Student: The site on this PqqD family protein from Azohydromonas combines an exposed strand edge, greasy patches and scattered charges. How does a minibinder satisfy the backbone hydrogen bonds and cover the grease without stranding a charge?

The target is: MGTTSPGSPGMIVREVDGELLVLDTASNHIHQLNRTASIVWRMCREGADPPAIAAALAADFTVDEALALADVQQTLQQLASLNLLSARA

The 67-residue starting binder is: SKPKFRYFINIQVEANSGKEAIEIFKKVRELEKKLKGKFNFELQIKAKSEKELKEVFEEILEIIKKN

Computed backbone of the complex, before any changes:
């Protein structure tokens, strides 16, 4: 039972100043992701792996890249628990 | 210098209507200004319809854009 739609149906994403506002109509939730969480979310959706996301964060923020990698992995777990990552079909 | 990478505070709130959702969002924005930080924020809304939910979403966007 797979849908081939790009992106999740019922999810609307808007970006303002590097932050995301996400509407999830399936759960009646609105999420605000700050700039760092938005970078993690967007790059993960585009297929980047955690090391690539960490490198991008280290370019924009004062953070050690290895520490950023650990934080990226934690952020991805949180985003998945909120059902904000692209689901498998 | 670049800002410090900090993010993992997630605020979860339930609103009983679209009007209440807007009021809660405005209070969160005021708290962000006082603390000079940005939260990850989750708002569950007991909306009457998908249309009301989308209307709340667009109004929140306008509040963000005006800041």
């Amino acid at each position: 039972m797979g849908t081939t739609s790009p992106g999740s149906p019922g999810m609307i994403v808007r970006e303002v100043d590097g932050e995301l506002l996400v509407l999830d109509t399936a759960s009646n939730h609105i999420h605000q992701l700050n700039r760092t969480a938005s970078i993690v979310w967007r790059m993960c959706r585009e297929g980047a792996d955690p090391p690539a996301i960490a490198a991008a964060l280290a370019a924009d923020f004062t953070v050690d890249e290895a520490l950023a990698l650990a934080d990226v992995q934690q952020t991805l777990q949180q985003l998945a628990s909120l059902n904000l990552l692209s689901a498998r079909a | 210098s670049k800002p410090k990478f900090r993010y993992f505070i997630n605020i979860q709130v339930e609103a009983n209507s679209g009007k209440e959702a807007i009021e809660i969002f405005k209070k969160v924005r005021e708290l962000e200004k006082k603390l000079k930080g940005k939260f990850n924020f989750e708002l569950q809304i007991k909306a009457k319809s998908e249309k009301e939910l989308k209307e709340v979403f667009e109004e929140i966007l306008e509040i963000i854009k005006k800041n």

Tutor: The binder pairs its second strand with target Asn28 to Gln32, rests its second helix on the target's sheet, and runs its N-terminal loop along the target's helices. All structures and binding effects here come from prediction, with none measured in a laboratory. Each trial is compared with the working design, the best so far.

Student: What does changing binder isoleucine 60 to phenylalanine do?

Tutor: Predicted binding is about the same. The ring covers target Leu21 and Ile30 just as isoleucine does, so extra bulk reaches nothing new. Ile60 stays.

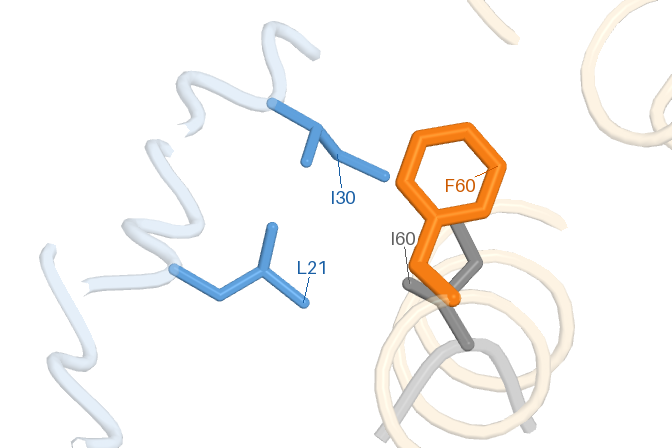
Isoleucine 60 to phenylalanine beside target Leu21 and Ile30, with the old side chain gray, the new one orange and target residues blue. In every panel, a dashed line is a polar contact in that particular model; the description keeps to bonds found in a majority of the models.

Student: How about glutamate 42 to tyrosine, glutamate 50 to alanine and phenylalanine 57 to leucine?

Tutor: Predicted binding is far weaker, and the binder shifts. Position 42 leaves target His29 and His31 for Leu33 and Leu82, and position 50 loses target Thr25. Binder Phe57 spans a largely hydrophobic patch including target Ile12, Leu21, Leu23 and Ile30, whereas leucine reaches only Leu21. The blame cannot be divided, and all three are dropped.

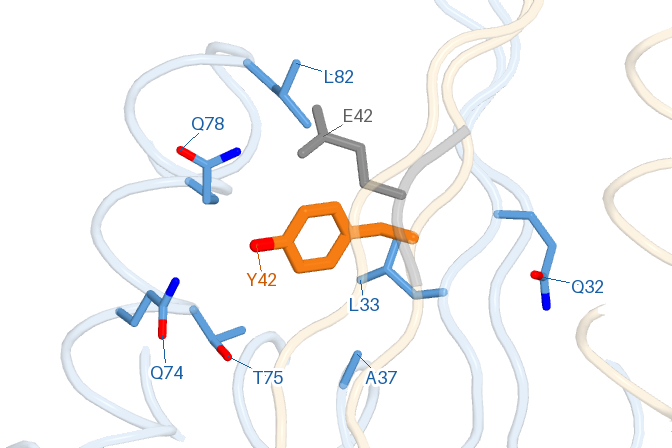
Glutamate 42 to tyrosine near target Leu33 and Leu82, with the old binder laid onto the new pose.

Student: And phenylalanine 8 to glutamine, valine 56 to phenylalanine and phenylalanine 57 to methionine?

Tutor: This gives much weaker predicted binding, with no reliable placement of the binder. Removing the rings that lie against target Thr75 and the Leu21 patch may matter, as may crowding near target Ile30, but new contacts cannot be read.

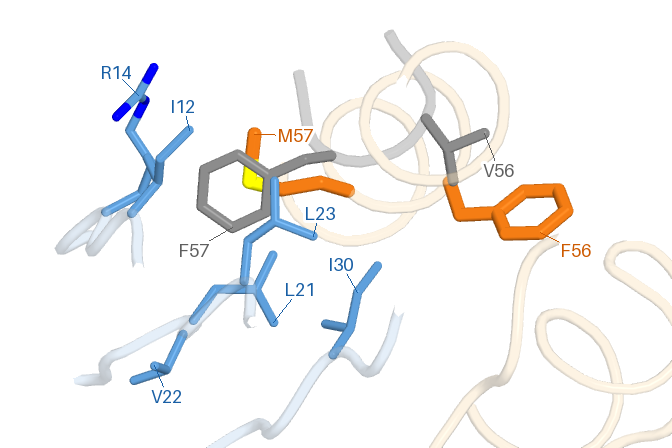
Phenylalanine 57 to methionine and valine 56 to phenylalanine near target Leu21, Leu23 and Ile30.

Student: What about leucine 43 to arginine?

Tutor: Predicted binding weakens sharply. Binder Leu43 pairs its backbone with target Ile30, while arginine pairs with Gln32 in a shifted pose. The long, charged side chain probably fits poorly in the original strand alignment.

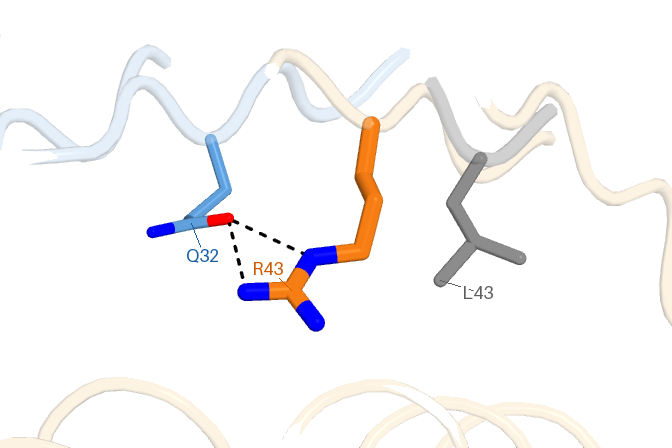
Leucine 43 to arginine beside target Gln32, with the old binder laid onto the new pose.

Student: Suppose asparagine 10 goes to leucine?

Tutor: Predicted binding hardly moves. Leucine settles against target Leu82, which asparagine only grazes, but this hydrophobic contact brings no clear benefit and is not kept.

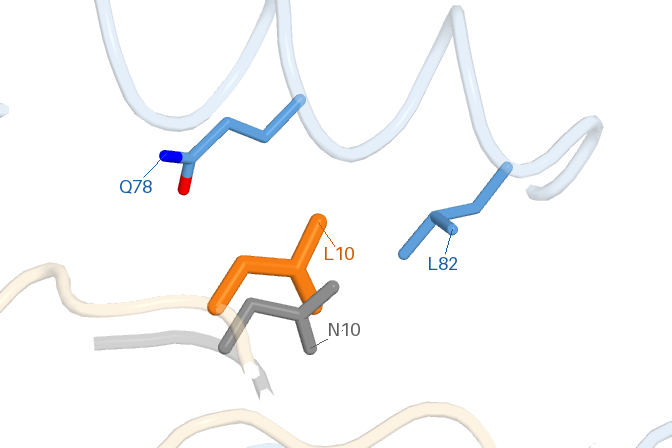
Asparagine 10 to leucine near target Gln78 and Leu82.

Student: What of phenylalanine 8 to glutamine, leucine 43 to serine and isoleucine 64 to tryptophan?

Tutor: Together they leave predicted binding level. Binder Gln8 trades packing for hydrogen bonds to target Asn34 and Thr36, and Ser43 preserves the backbone pairing. Binder Trp64 still covers target Val16 and Leu21 and adds a hydrogen bond to Glu19, while binder Lys38 loses its salt bridge there. Gains and losses may cancel, and the starting design remains the working design.

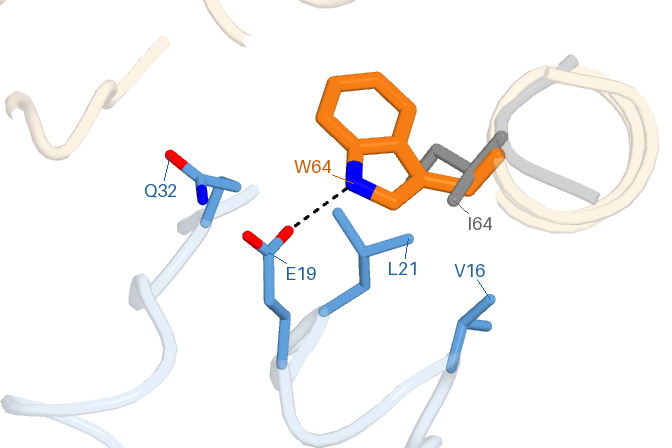
Isoleucine 64 to tryptophan among target Val16, Glu19, Leu21 and Gln32.

Student: And arginine 6 to glutamate?

Tutor: Predicted binding is stronger. Arginine only skims target Asn34 and Thr36, whereas glutamate sits against both and hydrogen-bonds to the backbone of target Arg35, while its own backbone bonds to Thr36. A target helix begins here, and the free backbone NH groups at a helix start typically welcome a carboxylate, which may explain the gain. Glu6 joins the working design.

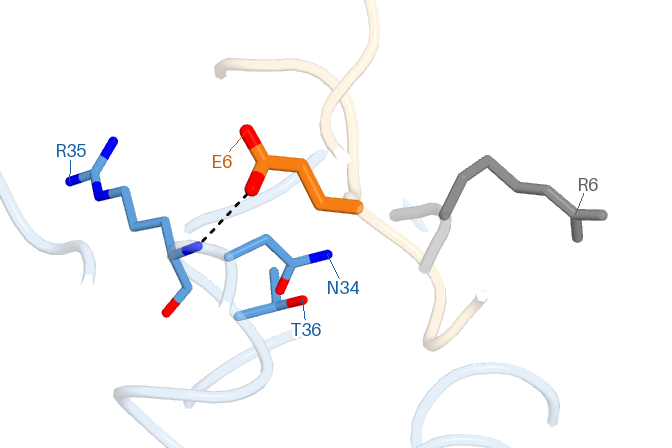
Arginine 6 to glutamate beside target Asn34, Arg35 and Thr36.

Student: What happens with tyrosine 7 to histidine?

Tutor: There is no real change in predicted binding. Histidine retains the backbone bond to target Asn34 and replaces packing on Asp71 with a hydrogen bond, apparently an even exchange. Tyr7 stays.

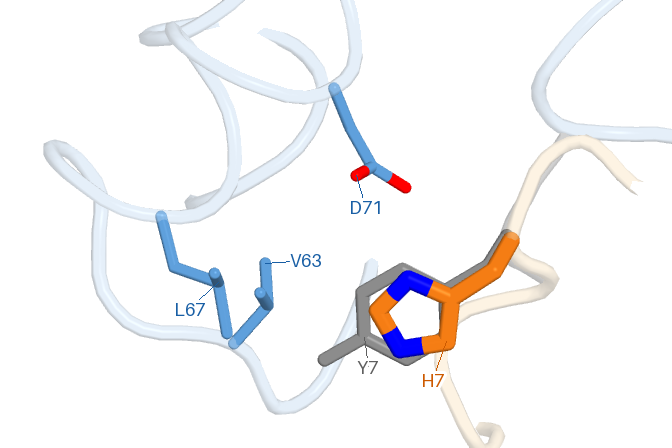
Tyrosine 7 to histidine near target Val63, Leu67 and Asp71.

Student: How do glutamate 42 to serine, glutamine 44 to lysine and leucine 61 to methionine fare?

Tutor: They strengthen predicted binding. Position 42 moves its hydrogen bond from target His29 to His31, and Lys44 lies against His29 as glutamine does. Binder Met61 holds target Arg14 and Val16 but releases Leu21, and binder Glu58 loses its salt bridge to Arg14. These contacts neither explain the gain nor single out an edit. All three are carried forward.

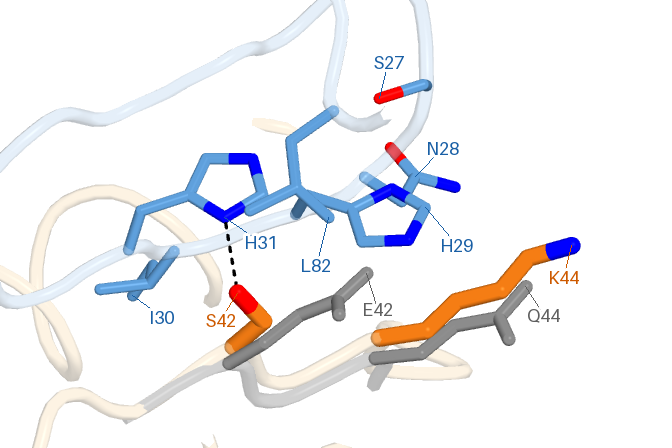
Glutamate 42 to serine and glutamine 44 to lysine near target His29 and His31.

Student: What about lysine 38 to tyrosine, phenylalanine 57 to tryptophan and isoleucine 60 to valine?

Tutor: Binding is predicted to be far weaker. Position 38 abandons its salt bridge with target Glu19 and moves toward Thr36 and Asp71, while the binder's N-terminal loop loses contacts in that area. Binder Trp57 misses target Ile12, and Val60 falls short of Ile30. Any of these could contribute.

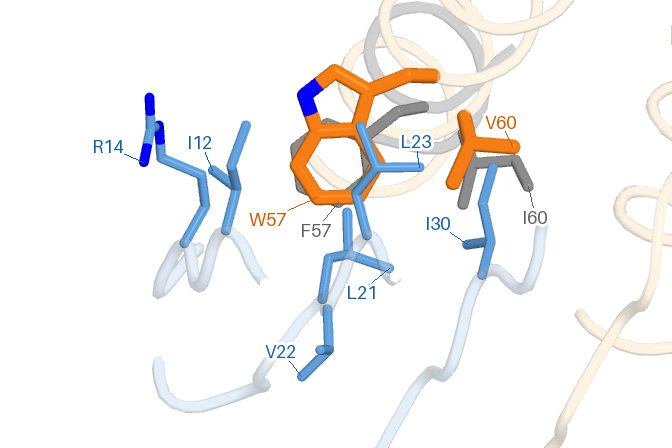
Phenylalanine 57 to tryptophan and isoleucine 60 to valine near target Ile12, Leu21 and Ile30.

Student: And phenylalanine 5 to tyrosine, tyrosine 7 to leucine and isoleucine 60 to phenylalanine?

Tutor: Predicted binding weakens. Binder Tyr5 gains a hydrogen bond to target Asp71 but loses Leu57 and Ala68, Leu7 loses the backbone bond to target Asn34, and Phe60 loses target Leu21. Since Phe60 alone is neutral in the starting design, the loop edits are the likelier cause.

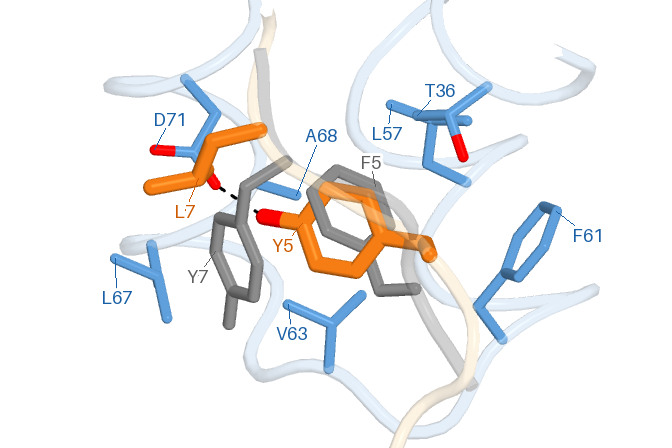
Phenylalanine 5 to tyrosine and tyrosine 7 to leucine near target Thr36, Phe61 and Asp71.

Student: What of glutamate 6 to lysine, tyrosine 7 to phenylalanine and leucine 43 to isoleucine?

Tutor: The result is much weaker predicted binding. Binder Lys6 loses the bonds to target Arg35 and Thr36, and Phe7 has no lasting contact, though Ile43 adds packing on target Ile30. This fits a preference against positive charge at the helix start, without isolating it.

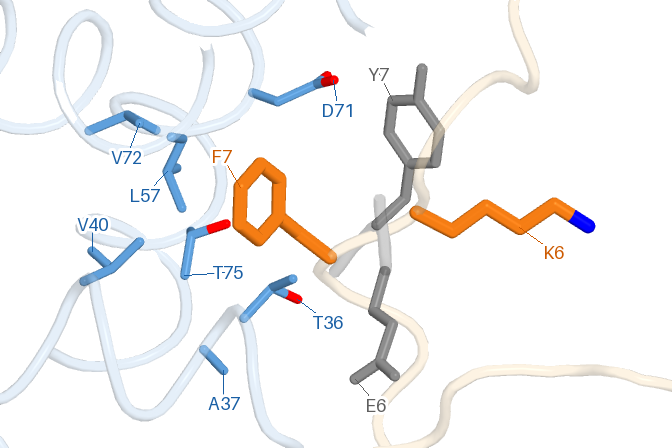
Glutamate 6 to lysine and tyrosine 7 to phenylalanine near target Thr36 and Asp71.

Student: And proline 3 to leucine?

Tutor: Predicted binding holds steady. Both residues touch target Phe61 and pair with Thr62. Leucine's backbone NH, which proline lacks, allows an added bond to target Asp60, but binder Lys2 loses one to Thr62. Pro3 remains.

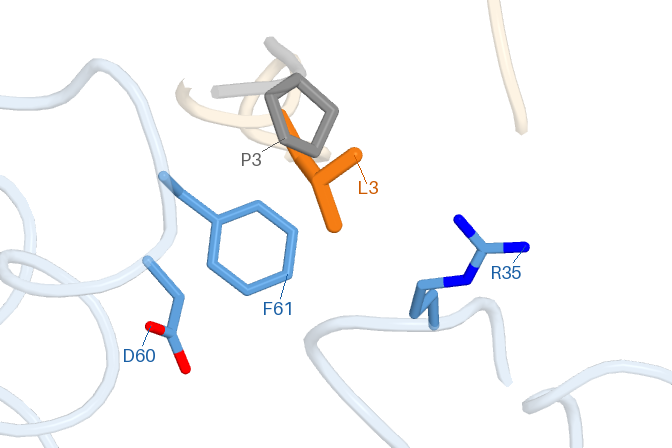
Proline 3 to leucine beside target Asp60 and Phe61.

Student: How about tyrosine 7 to serine, phenylalanine 8 to tyrosine and asparagine 40 to lysine?

Tutor: Predicted binding becomes far weaker. Binder Ser7 loses its hold, and Tyr8 only brushes the helical surface where phenylalanine packs against target Ala37, Thr75 and Gln78. Binder Lys40 gives up the hydrogen bond to target Asn34 and touches Gln78 instead. Several neighboring anchors loosen at once.

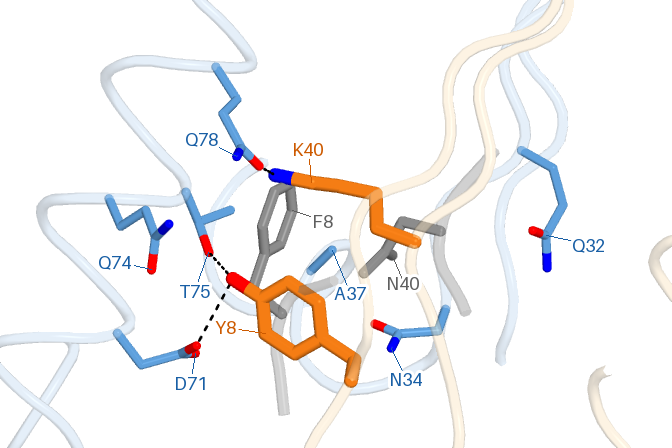
Phenylalanine 8 to tyrosine and asparagine 40 to lysine near target Asn34, Thr75 and Gln78, with the old binder laid onto the new pose.

Student: What about glutamate 6 to aspartate, lysine 54 to tyrosine and phenylalanine 57 to isoleucine?

Tutor: Predicted binding is essentially unchanged. The shorter Asp6 keeps only its backbone bond to target Thr36, and Ile57 covers just target Leu21 and Leu23. Binder Tyr54, however, now lies on target Ile12 and Leu23, perhaps replacing some of the lost coverage. None is adopted.

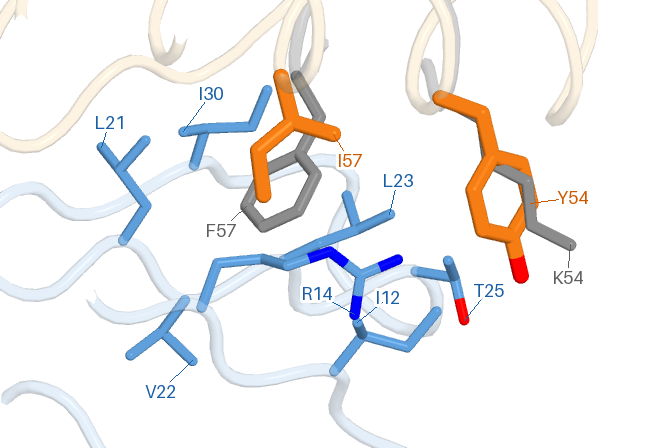
Phenylalanine 57 to isoleucine and lysine 54 to tyrosine near target Ile12, Leu21 and Leu23.

Student: And arginine 29 to asparagine?

Tutor: This weakens predicted binding. Binder Arg29 reaches from the first helix to form a salt bridge with target Glu19. Asparagine, short and neutral, makes no lasting contact, which suggests that the charge pair matters.

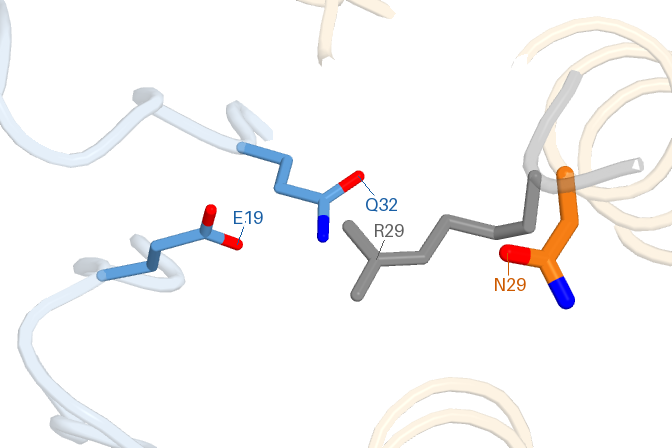
Arginine 29 to asparagine near target Glu19 and Gln32.

Student: What does phenylalanine 41 to valine do?

Tutor: Predicted binding comes out stronger. Valine keeps the backbone pairing with target Gln32 and adds another hydrogen bond to it through its backbone, while binder Ile64 gains contact with target Glu19. A small, beta-branched residue suits a strand and may let this one seat better. Val41 enters the working design.

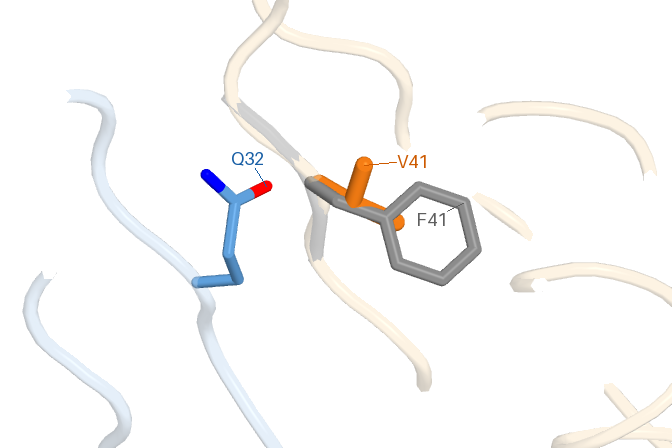
Phenylalanine 41 to valine beside target Gln32.

Student: And tyrosine 7 to serine by itself?

Tutor: Weaker binding is predicted. Tyrosine rests on target Asp71 and bonds through its backbone to Asn34, while serine hardly reaches either. The larger side chain probably helps position the loop, so it stays.

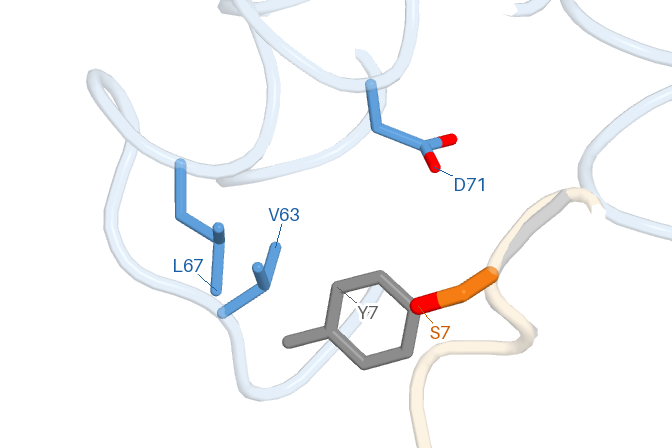
Tyrosine 7 to serine near target Val63, Leu67 and Asp71.

Student: What about proline 3 to leucine, phenylalanine 5 to tyrosine and methionine 61 to leucine?

Tutor: Predicted binding stays about level. Binder Leu3 again bonds to target Asp60, Tyr5 trades target Ala68 for a hydrogen bond to Asp71, and Leu61 regains target Leu21. With no net gain, none is kept.

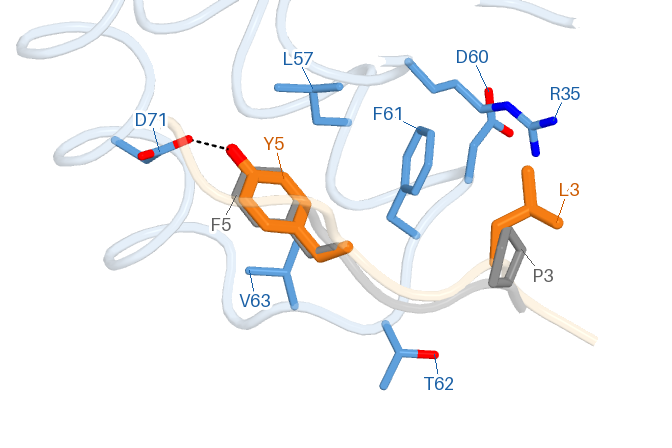
Phenylalanine 5 to tyrosine and proline 3 to leucine near target Asp60, Phe61 and Asp71.

Student: Which design is best overall?

Tutor: The one with Glu6, Val41, Ser42, Lys44 and Met61. Its predicted binding is far stronger than the start's, with a confidently modelled interface.

Its sequence is: SKPKFEYFINIQVEANSGKEAIEIFKKVRELEKKLKGKFNVSLKIKAKSEKELKEVFEEIMEIIKKN

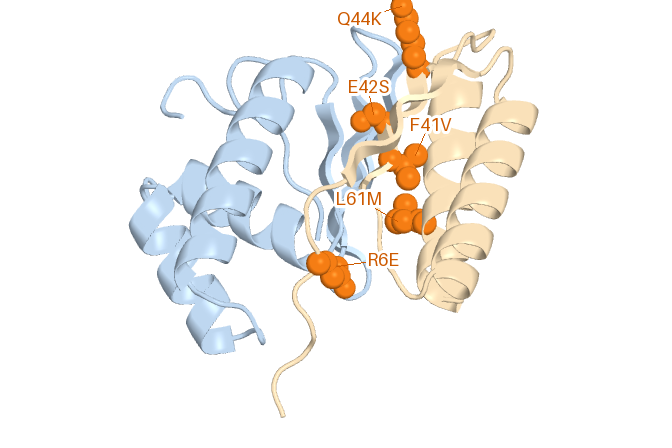
The whole final complex, with the target pale blue, the binder pale orange and side chains that differ from the start as orange spheres.

Student: So what does this target want from a binder?

Tutor: The predictions favor backbone pairing from binder positions 41, 43 and 45 to target Gln32, Ile30 and Asn28, with valine at 41 and an uncharged residue at 43. In the loop, they favor glutamate at 6 against the helix start, a ring such as tyrosine or histidine at 7, and aromatic packing at 5 and 8, though glutamine at 8 passes in one combination. The second helix should spread hydrophobic side chains over target Ile12, Val16, Leu21, Leu23 and Ile30, centered on Phe57, and binder Arg29 should meet target Glu19.

They disfavor arginine at 43, serine at 7 and asparagine at 29. Less certainly, they argue against positive charge at 6 and against replacing Phe57 without covering its patch from a neighboring position.